# Substitutions in a nanobody against an actinomycete N-acetyltransferase

The site on this N-acetyltransferase from Actinomycetes posed a mixed chemical problem. Aromatic and aliphatic side chains lay among charged residues and exposed backbone groups, so a binder had to cover nonpolar surface while finding partners for the polar atoms it removed from water. All structures and outcomes described here came from prediction, and none was measured.

Target sequence: MTSDAPFTLRRPLPADAAEIAAVHTRSWRETYTGLVPERFFDDAALRGRQKLWAQLLADPEGRDRIQVAEVAGAIVGFAEEGHPVEPDPTRERELRVLYLLREYHGTGAGQALLDAALPPGPAQVWVAEANPRAICFYERNGFRADGTVFVDPDVGDLRSIRMVR

Starting nanobody: EVQLVESGGGLVQPGGSLTLSCAASGFTSSIKIMAWYRQAPGKKRELVAGIDKGGSTRYADSVKGRFTISRDNAKNSVYLQMNSLRAEDTAVYYCAAFNYYSLNHPHGYYYWGQGTLVTVSS

Computed backbone of the complex, before any changes:
Amino acid sequence: MTSDAPFTLRRPLPADAAEIAAVHTRSWRETYTGLVPERFFDDAALRGRQKLWAQLLADPEGRDRIQVAEVAGAIVGFAEEGHPVEPDPTRERELRVLYLLREYHGTGAGQALLDAALPPGPAQVWVAEANPRAICFYERNGFRADGTVFVDPDVGDLRSIRMVR
Amino acid sequence: EVQLVESGGGLVQPGGSLTLSCAASGFTSSIKIMAWYRQAPGKKRELVAGIDKGGSTRYADSVKGRFTISRDNAKNSVYLQMNSLRAEDTAVYYCAAFNYYSLNHPHGYYYWGQGTLVTVSS
């Protein structure tokens, strides 16, 4: 990437919750269409994401863990750092979420979000097995699958893998 | 939508014990993990203990051997037995429920309770 990236990064504000939820839901549609039932992209799913993000952004500590990317005043991507919630993690730090709208892939914004949200050092990330672009991105950042798979029967047996660095 | 209600907080002397309870209601069938977090004044919220549907548990090092998490799947409830309490355990304790391990998953939601205060004072 060149030095002329069109995006900026910032911490979210509580008022950003609805916009982040929309970006989250749209990124899911771009990623999972044809892989999961359509109901995961409908108005009820959006309302659930709005509530989730409102709750996360009401907490100042939650806002401190999140970065957003903006282009021309609009949020186009986000990332959150945190800790694993599963019972047997091998890392203390996790990239909890990273999404970027498809039209901004290849602009350097995804790399900037990762670097801003997740300090260097040991970490983990969960990623859908059927998302080769994300897997490749994480591999370029030192992550490798550790052999752990979660299969979610509530979402058509969607397979997620844990990657560690 | 999932709602979480905590109870059991209060004032206790060092060395004492408390049991925290959290009941989940609403759309609970997808909850994979239930957990307790805590936040002391001026500090970051931190994981205390977690438990999955199968009963596998995880504890922060600072509470290992003193705290026990347990879960009643039929009631969608989680409990934290806190023994040998110390002044540094003083915090607001939050119940959390996760329907997946990560927000990268399309079904990934987190739910938080309102918190219950535990004060350990000599």
């Amino acid at each position: 990437m060149t030095s002329d990236a069109p995006f900026t990064l910032r911490r979210p504000l509580p008022a950003d919750a609805a916009e982040i939820a929309a970006v989250h839901t749209r990124s899911w549609r771009e990623t999972y269409t044809g892989l999961v039932p359509e109901r995961f992209f409908d108005d009820a799913a959006l309302r659930g994401r709005q509530k989730l993000w409102a709750q996360l952004l009401a907490d100042p500590e939650g806002r401190d863990r999140i970065q957003v990317a903006e282009v021309a005043g609009a949020i186009v991507g986000f990332a959150e750092e945190g800790h694993p919630v599963e019972p047997d993690p091998t890392r203390e730090r996790e990239l909890r979420v990273l999404y970027l709208l498809r039209e901004y892939h290849g602009t350097g914004a995804g790399q900037a979000l990762l670097d801003a949200a997740l300090p260097p050092g040991p970490a983990q990330v969960w990623v859908a097995e059927a998302n080769p672009r994300a897997i490749c991105f994480y591999e370029r950042n030192g992550f490798r699958a550790d052999g752990t798979v979660f299969v979610d029967p509530d979402v058509g047996d969607l397979r997620s893998i844990r990657m560690v660095r | 939508e999932v709602q979480l209600v905590e109870s059991g907080g209060g004032l206790v002397q060092p060395g004492g014990s408390l049991t925290l309870s959290c009941a989940a209601s609403g759309f609970t069938s997808s909850i994979k993990i239930m957990a307790w977090y805590r936040q002391a004044p001026g500090k970051k919220r931190e994981l205390v203990a977690g438990i999955d549907k199968g009963g596998s548990t995880r504890y922060a090092d600072s509470v290992k051997g003193r705290f026990t998490i347990s879960r009643d799947n039929a009631k969608n409830s989680v409990y934290l037995q806190m023994n040998s309490l110390r002044a540094e355990d003083t915090a607001v304790y939050y119940c959390a429920a996760f329907n997946y391990y990560s927000l990268n998953h399309p079904h990934g939601y987190y739910y938080w309770g309102q918190g219950t205060l535990v004060t350990v004072s000599s």

Residues are numbered sequentially along each chain, not by an antibody scheme. Each round altered the template, the best design up to that point, and was judged against it.

## Round 1: Asn104Asp

In the binder's CDR3, Asn104 lay against target Val97 and hydrogen-bonded to the backbone of Leu98 and Trp126, while its own backbone bonded to Tyr32 and Tyr99. Aspartate came out far behind in the prediction and was discarded. The variant could not be placed reliably on the target. Aspartate has nearly the shape of asparagine, so the likely causes were the loss of a hydrogen-bond donor and the burial of a charge.

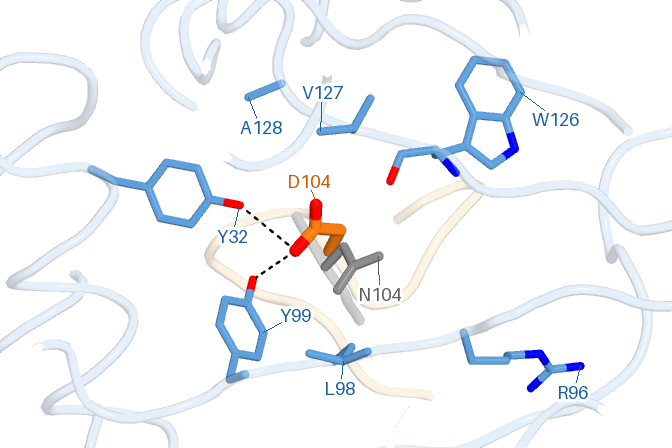
Asn104Asp, with the old side chain gray, the new one orange, and target residues including Tyr32, Leu98 and Trp126 blue. Dashes in these pictures mark polar contacts in a single prediction; the text follows the consensus of the predictions, so the two can differ.

## Round 2: His107Gly

His107 of CDR3 rested on the target's Phe40, Asp154 and Val155. The glycine variant scored above the template and replaced it. Gly107 only grazed target Trp28 and Phe40, so the gain probably reflected relief of crowding or greater backbone freedom.

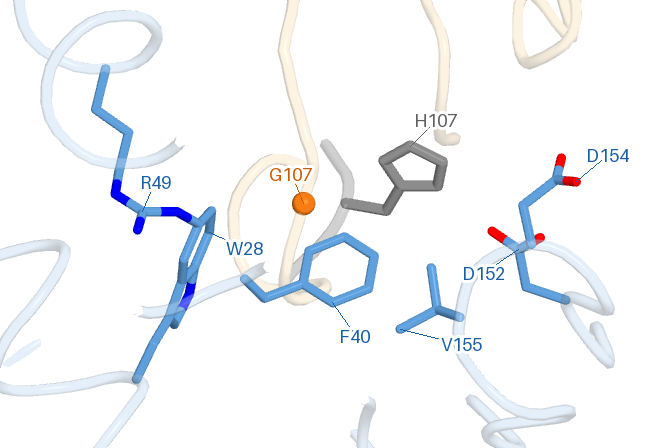
His107Gly beside target Trp28, Phe40, Asp154 and Val155.

## Round 3: Phe98Asn

Near the start of CDR3, Phe98 covered Val85 in a target loop. Asparagine was predicted to be strongly deleterious, leaving the template unchanged. No dependable complex emerged. A small polar amide was presumably a poor replacement for a ring that shielded nonpolar surface.

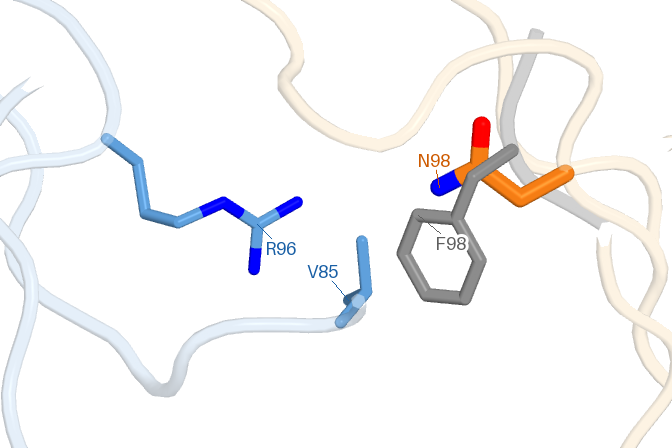
Phe98Asn with target Val85 and Arg96.

## Round 4: Ser56Tyr

Ser56 in CDR2 touched target Pro87. The tyrosine variant scored far below the template and was dropped. Tyr56 still met Pro87, but binder Asp52 no longer did, and in CDR3 Tyr101 lost its bond to target Arg96 and Leu103 its contact with target Leu52. The larger ring may have shifted the nanobody on the site.

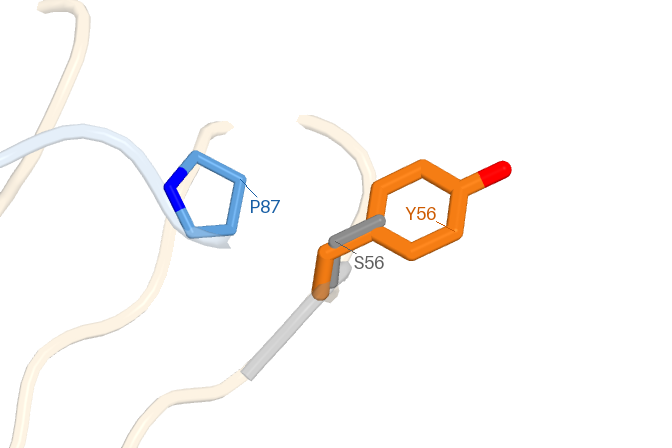
Ser56Tyr next to target Pro87.

## Round 5: Arg58Trp + Leu103Tyr + Asn104Phe

Arg58 of CDR2 bonded to the target backbone at Pro84 and Glu86 and lay along Pro87 and Pro89. Binder Leu103 and Asn104 both touched target Val97 and paired with the backbone of Arg96. The triple variant fell far behind in the prediction and was set aside. It had no credible bound arrangement. Three aromatic rings may have overfilled the interface, although their separate effects were not resolved.

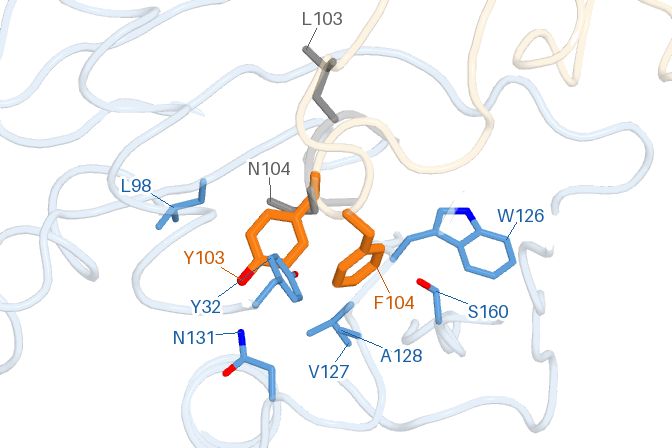
Leu103Tyr and Asn104Phe laid onto the earlier design's pose, near target Tyr32, Leu98 and Trp126.

## Round 6: Tyr100Phe

Tyr100 of CDR3 leaned on target Asp152 and Val155. Removing its hydroxyl was predicted to be beneficial, and the variant became the template. Phe100 lay against target Trp126, Phe150 and Ser160, while the neighboring binder Tyr101 gave up its contact with Phe150. Without a hydroxyl to satisfy, the ring could probably settle more easily into this aromatic patch.

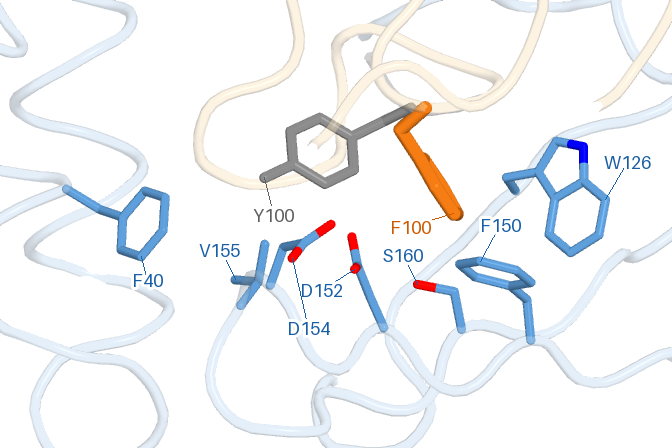
Tyr100Phe among target Trp126, Phe150, Asp152, Val155 and Ser160.

## Round 7: Asn99Thr

Asn99 of CDR3 made only glancing contact with target Asp152. Threonine was predicted to be roughly neutral, and the template was retained. Thr99 was equally peripheral, and contacts were both gained and lost elsewhere, suggesting that neither side chain contributed much.

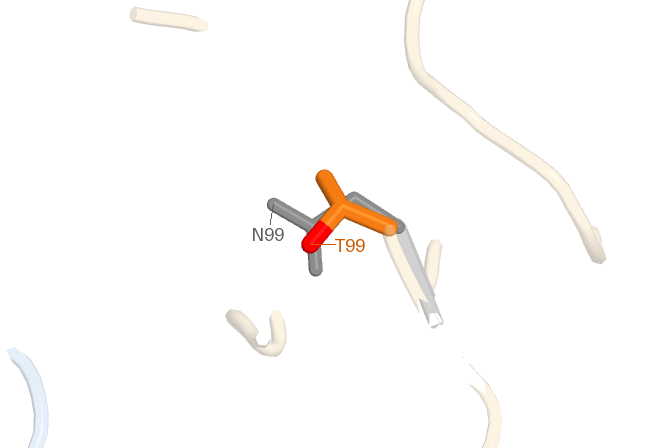
Asn99Thr, with no target residue near enough to be drawn.

## Round 8: His105Ser

His105 of CDR3 hydrogen-bonded to target Asp152 and Ser160 and touched Leu158. Serine scored below the template and was not kept. Ser105 merely brushed target Trp28 and Leu158, and binder Phe100 lost contact with target Phe150 and Ser160. Serine was probably too short to reach the partners that the imidazole had bridged.

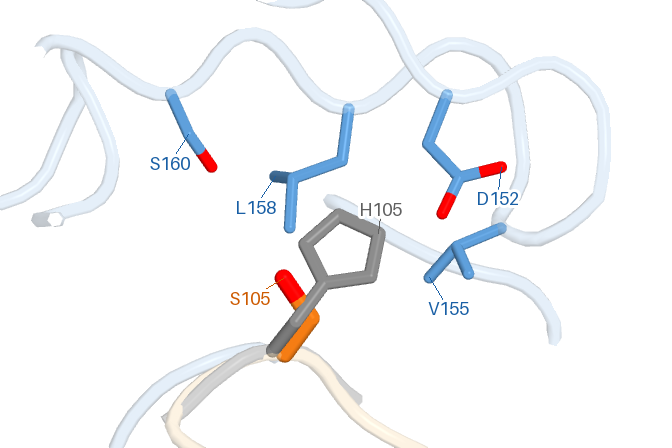
His105Ser with target Asp152, Val155, Leu158 and Ser160.

## Round 9: Phe100Glu + Asn104Ser + Tyr110Trp

In CDR3, Phe100 occupied the aromatic patch and Asn104 bonded to the target backbone. Binder Tyr110 touched target Leu52 and Leu56 and hydrogen-bonded to Glu80 and Arg96. Together the substitutions were predicted to be severely deleterious and were rejected. The nanobody's placement became uncertain. A carboxylate facing aromatic rings and the missing amide were both plausible causes, but no substitution was isolated.

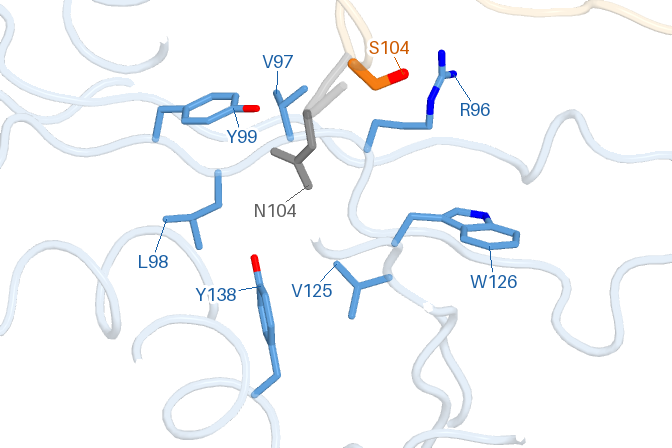
Asn104Ser amid target Arg96, Val97, Leu98 and Trp126.

## Round 10: Ile33Met + Asn99Thr + Tyr110Gln

Ile33 of CDR1 scarcely reached the target loop from Val85 to Pro87. Binder Asn99 skimmed target Asp152, and binder Tyr110 engaged target Leu52, Leu56, Glu80 and Arg96. This combination came out ahead in the prediction, and all three substitutions entered the template.

Met33 packed against target Val85 and Pro87, Thr99 remained marginal, and Gln110 kept the contact with target Leu52 and the bond to Arg96. Because Asn99Thr alone had been neutral, the gain more likely came from methionine's reach, glutamine's slimmer shape, or both.

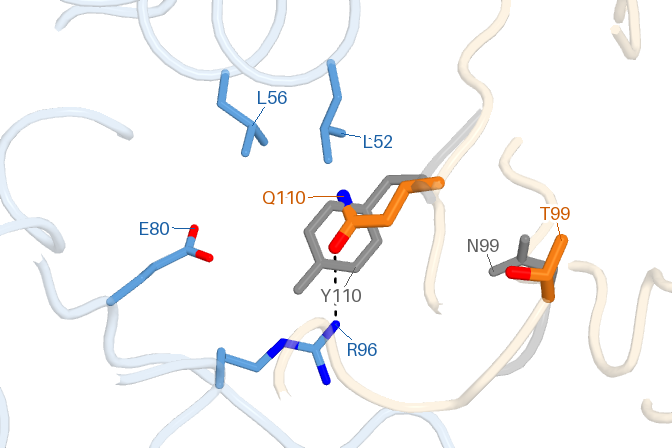
Tyr110Gln and Asn99Thr, shown with target Leu52, Leu56, Glu80 and Arg96.

## Round 11: Gly107Val

The binder's Gly107 lay just within reach of target Trp28, Phe40 and Val155. Valine scored far below it, so glycine stayed. No trustworthy binding geometry was found. Despite the nonpolar surroundings, a branched side chain may have crowded the site or strained the loop.

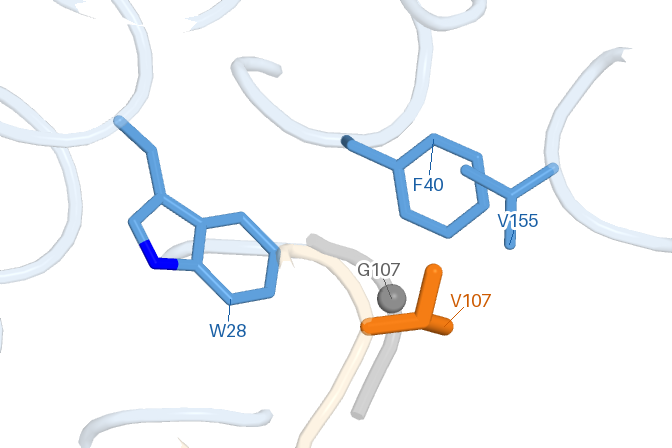
Gly107Val near target Trp28, Phe40 and Val155.

## Round 12: Asp52Trp

Asp52 of CDR2 sat against target Pro87. Tryptophan came out behind in the prediction and was not carried forward. Trp52 spread over target Val85, Glu86 and Pro87 and bonded to the backbone of Val85, but binder Met33, Ser56 and Arg58 all lost contact with Pro87. The indole apparently made its contacts at its neighbors' expense.

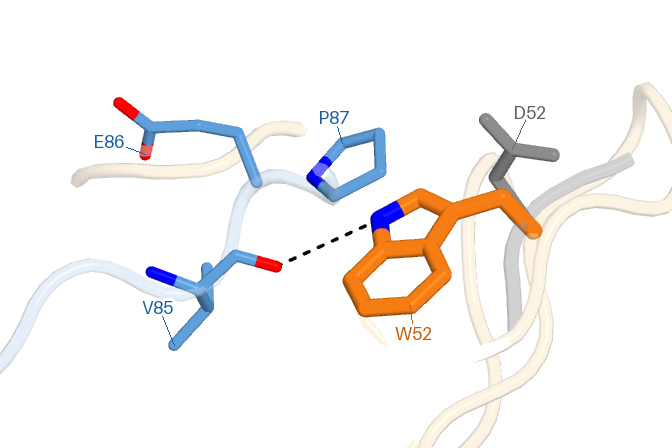
Asp52Trp beside target Val85, Glu86 and Pro87.

## Round 13: Tyr101Asp + Asn104Trp + Pro106Arg

Binder Tyr101 touched target Val85, Glu86 and Trp126, and binder Asn104 held its bonds to the target backbone. Further along CDR3, Pro106 nestled among target Trp28, Tyr32, Val36, Val155 and Leu158. The prediction put this variant far behind, and the template stood. No convincing complex was obtained. Two new charges in largely nonpolar surroundings and an indole in place of an amide could each have contributed.

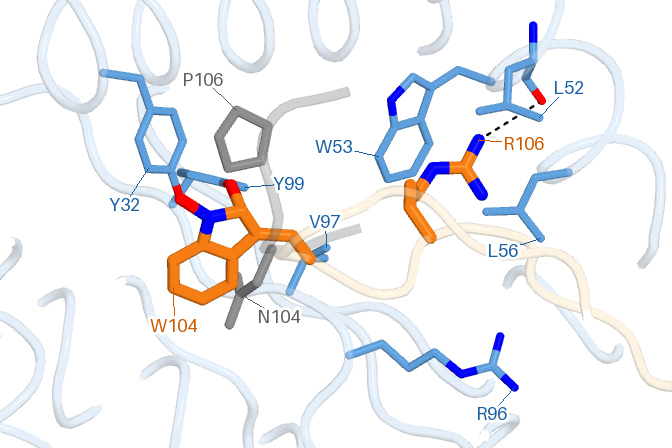
Asn104Trp and Pro106Arg with target Tyr32, Leu52, Arg96 and Tyr99.

## Round 14: Gly107Asp

Gly107 of the binder, lightly touching target Trp28, Phe40 and Val155, was changed to aspartate. The substitution was predicted to be strongly deleterious and was discarded. Asp107 pressed on target Phe40, while distant contacts rearranged, with binder Ser30 leaving target Asp154. Histidine, valine and aspartate had all fared worse than glycine, which pointed to space or backbone geometry more than to charge.

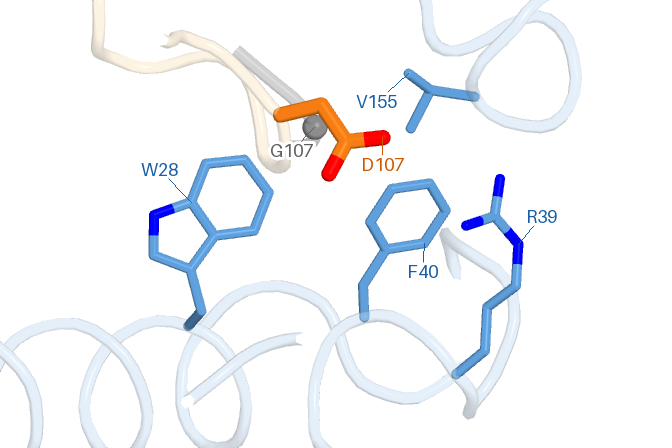
Gly107Asp near target Trp28, Arg39, Phe40 and Val155.

## Round 15: Gly108Pro

Gly108 of CDR3 had only a faint contact with target Trp28. Proline scored far below the template and was not adopted. The bound position was too uncertain for contacts to explain the result, but proline's ring may have forbidden a conformation that the loop needed.

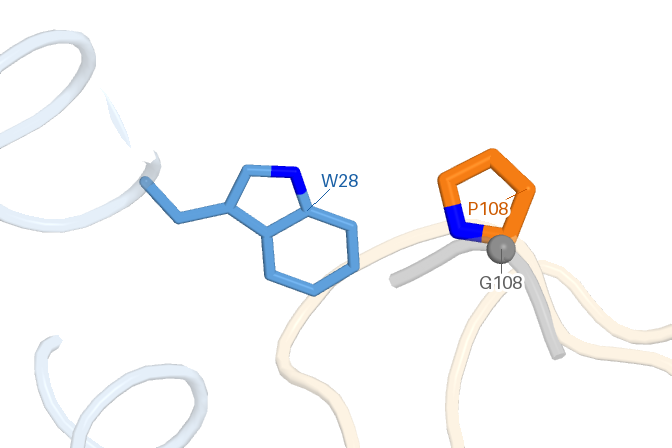
Gly108Pro laid onto the earlier design's pose, beside target Trp28.

## The resulting design

The best design overall was that of round 10, which carried Ile33Met + Asn99Thr + Tyr100Phe + His107Gly + Tyr110Gln. It scored far above the starting nanobody, and its interface was predicted with confidence.

Final nanobody: EVQLVESGGGLVQPGGSLTLSCAASGFTSSIKMMAWYRQAPGKKRELVAGIDKGGSTRYADSVKGRFTISRDNAKNSVYLQMNSLRAEDTAVYYCAAFTFYSLNHPGGYQYWGQGTLVTVSS

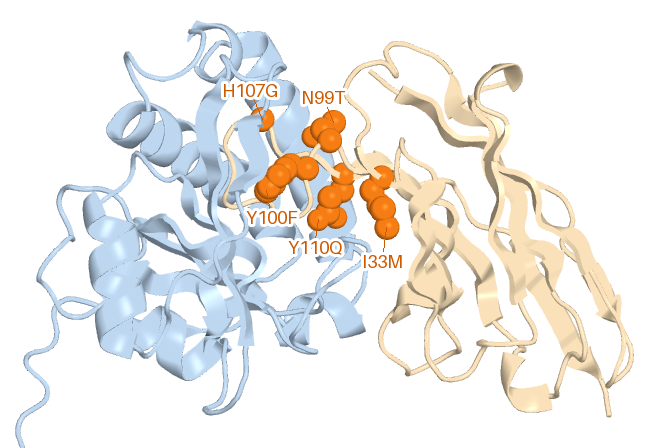
The whole final complex, with the target pale blue, the binder pale orange, and side chains that differ from the start as orange spheres.

## What the site asked of a binder

The predictions favored an interface carried by CDR3, with polar groups placed precisely among nonpolar ones. At binder position 104 they preferred a neutral amide bonded to the target backbone at Leu98 and Trp126, and every variant lacking it fell far behind. At 105 they preferred histidine, which spanned target Asp152 and Ser160. Phenylalanine suited position 98, over target Val85, and position 100, against target Trp126 and Phe150. The binder's Tyr101, Leu103 and Pro106 were also closely engaged, but were varied only in combinations.

Glycine was favored at binder positions 107 and 108, although it touched little. Around target Pro87, the preferred arrangement shared the surface among binder Met33, Asp52, Ser56 and Arg58. The predictions argued against large aromatic residues at 52 and 56, a carboxylate at 104, small polar replacements for the rings at 98 and 105, and added bulk at 107 or rigidity at 108.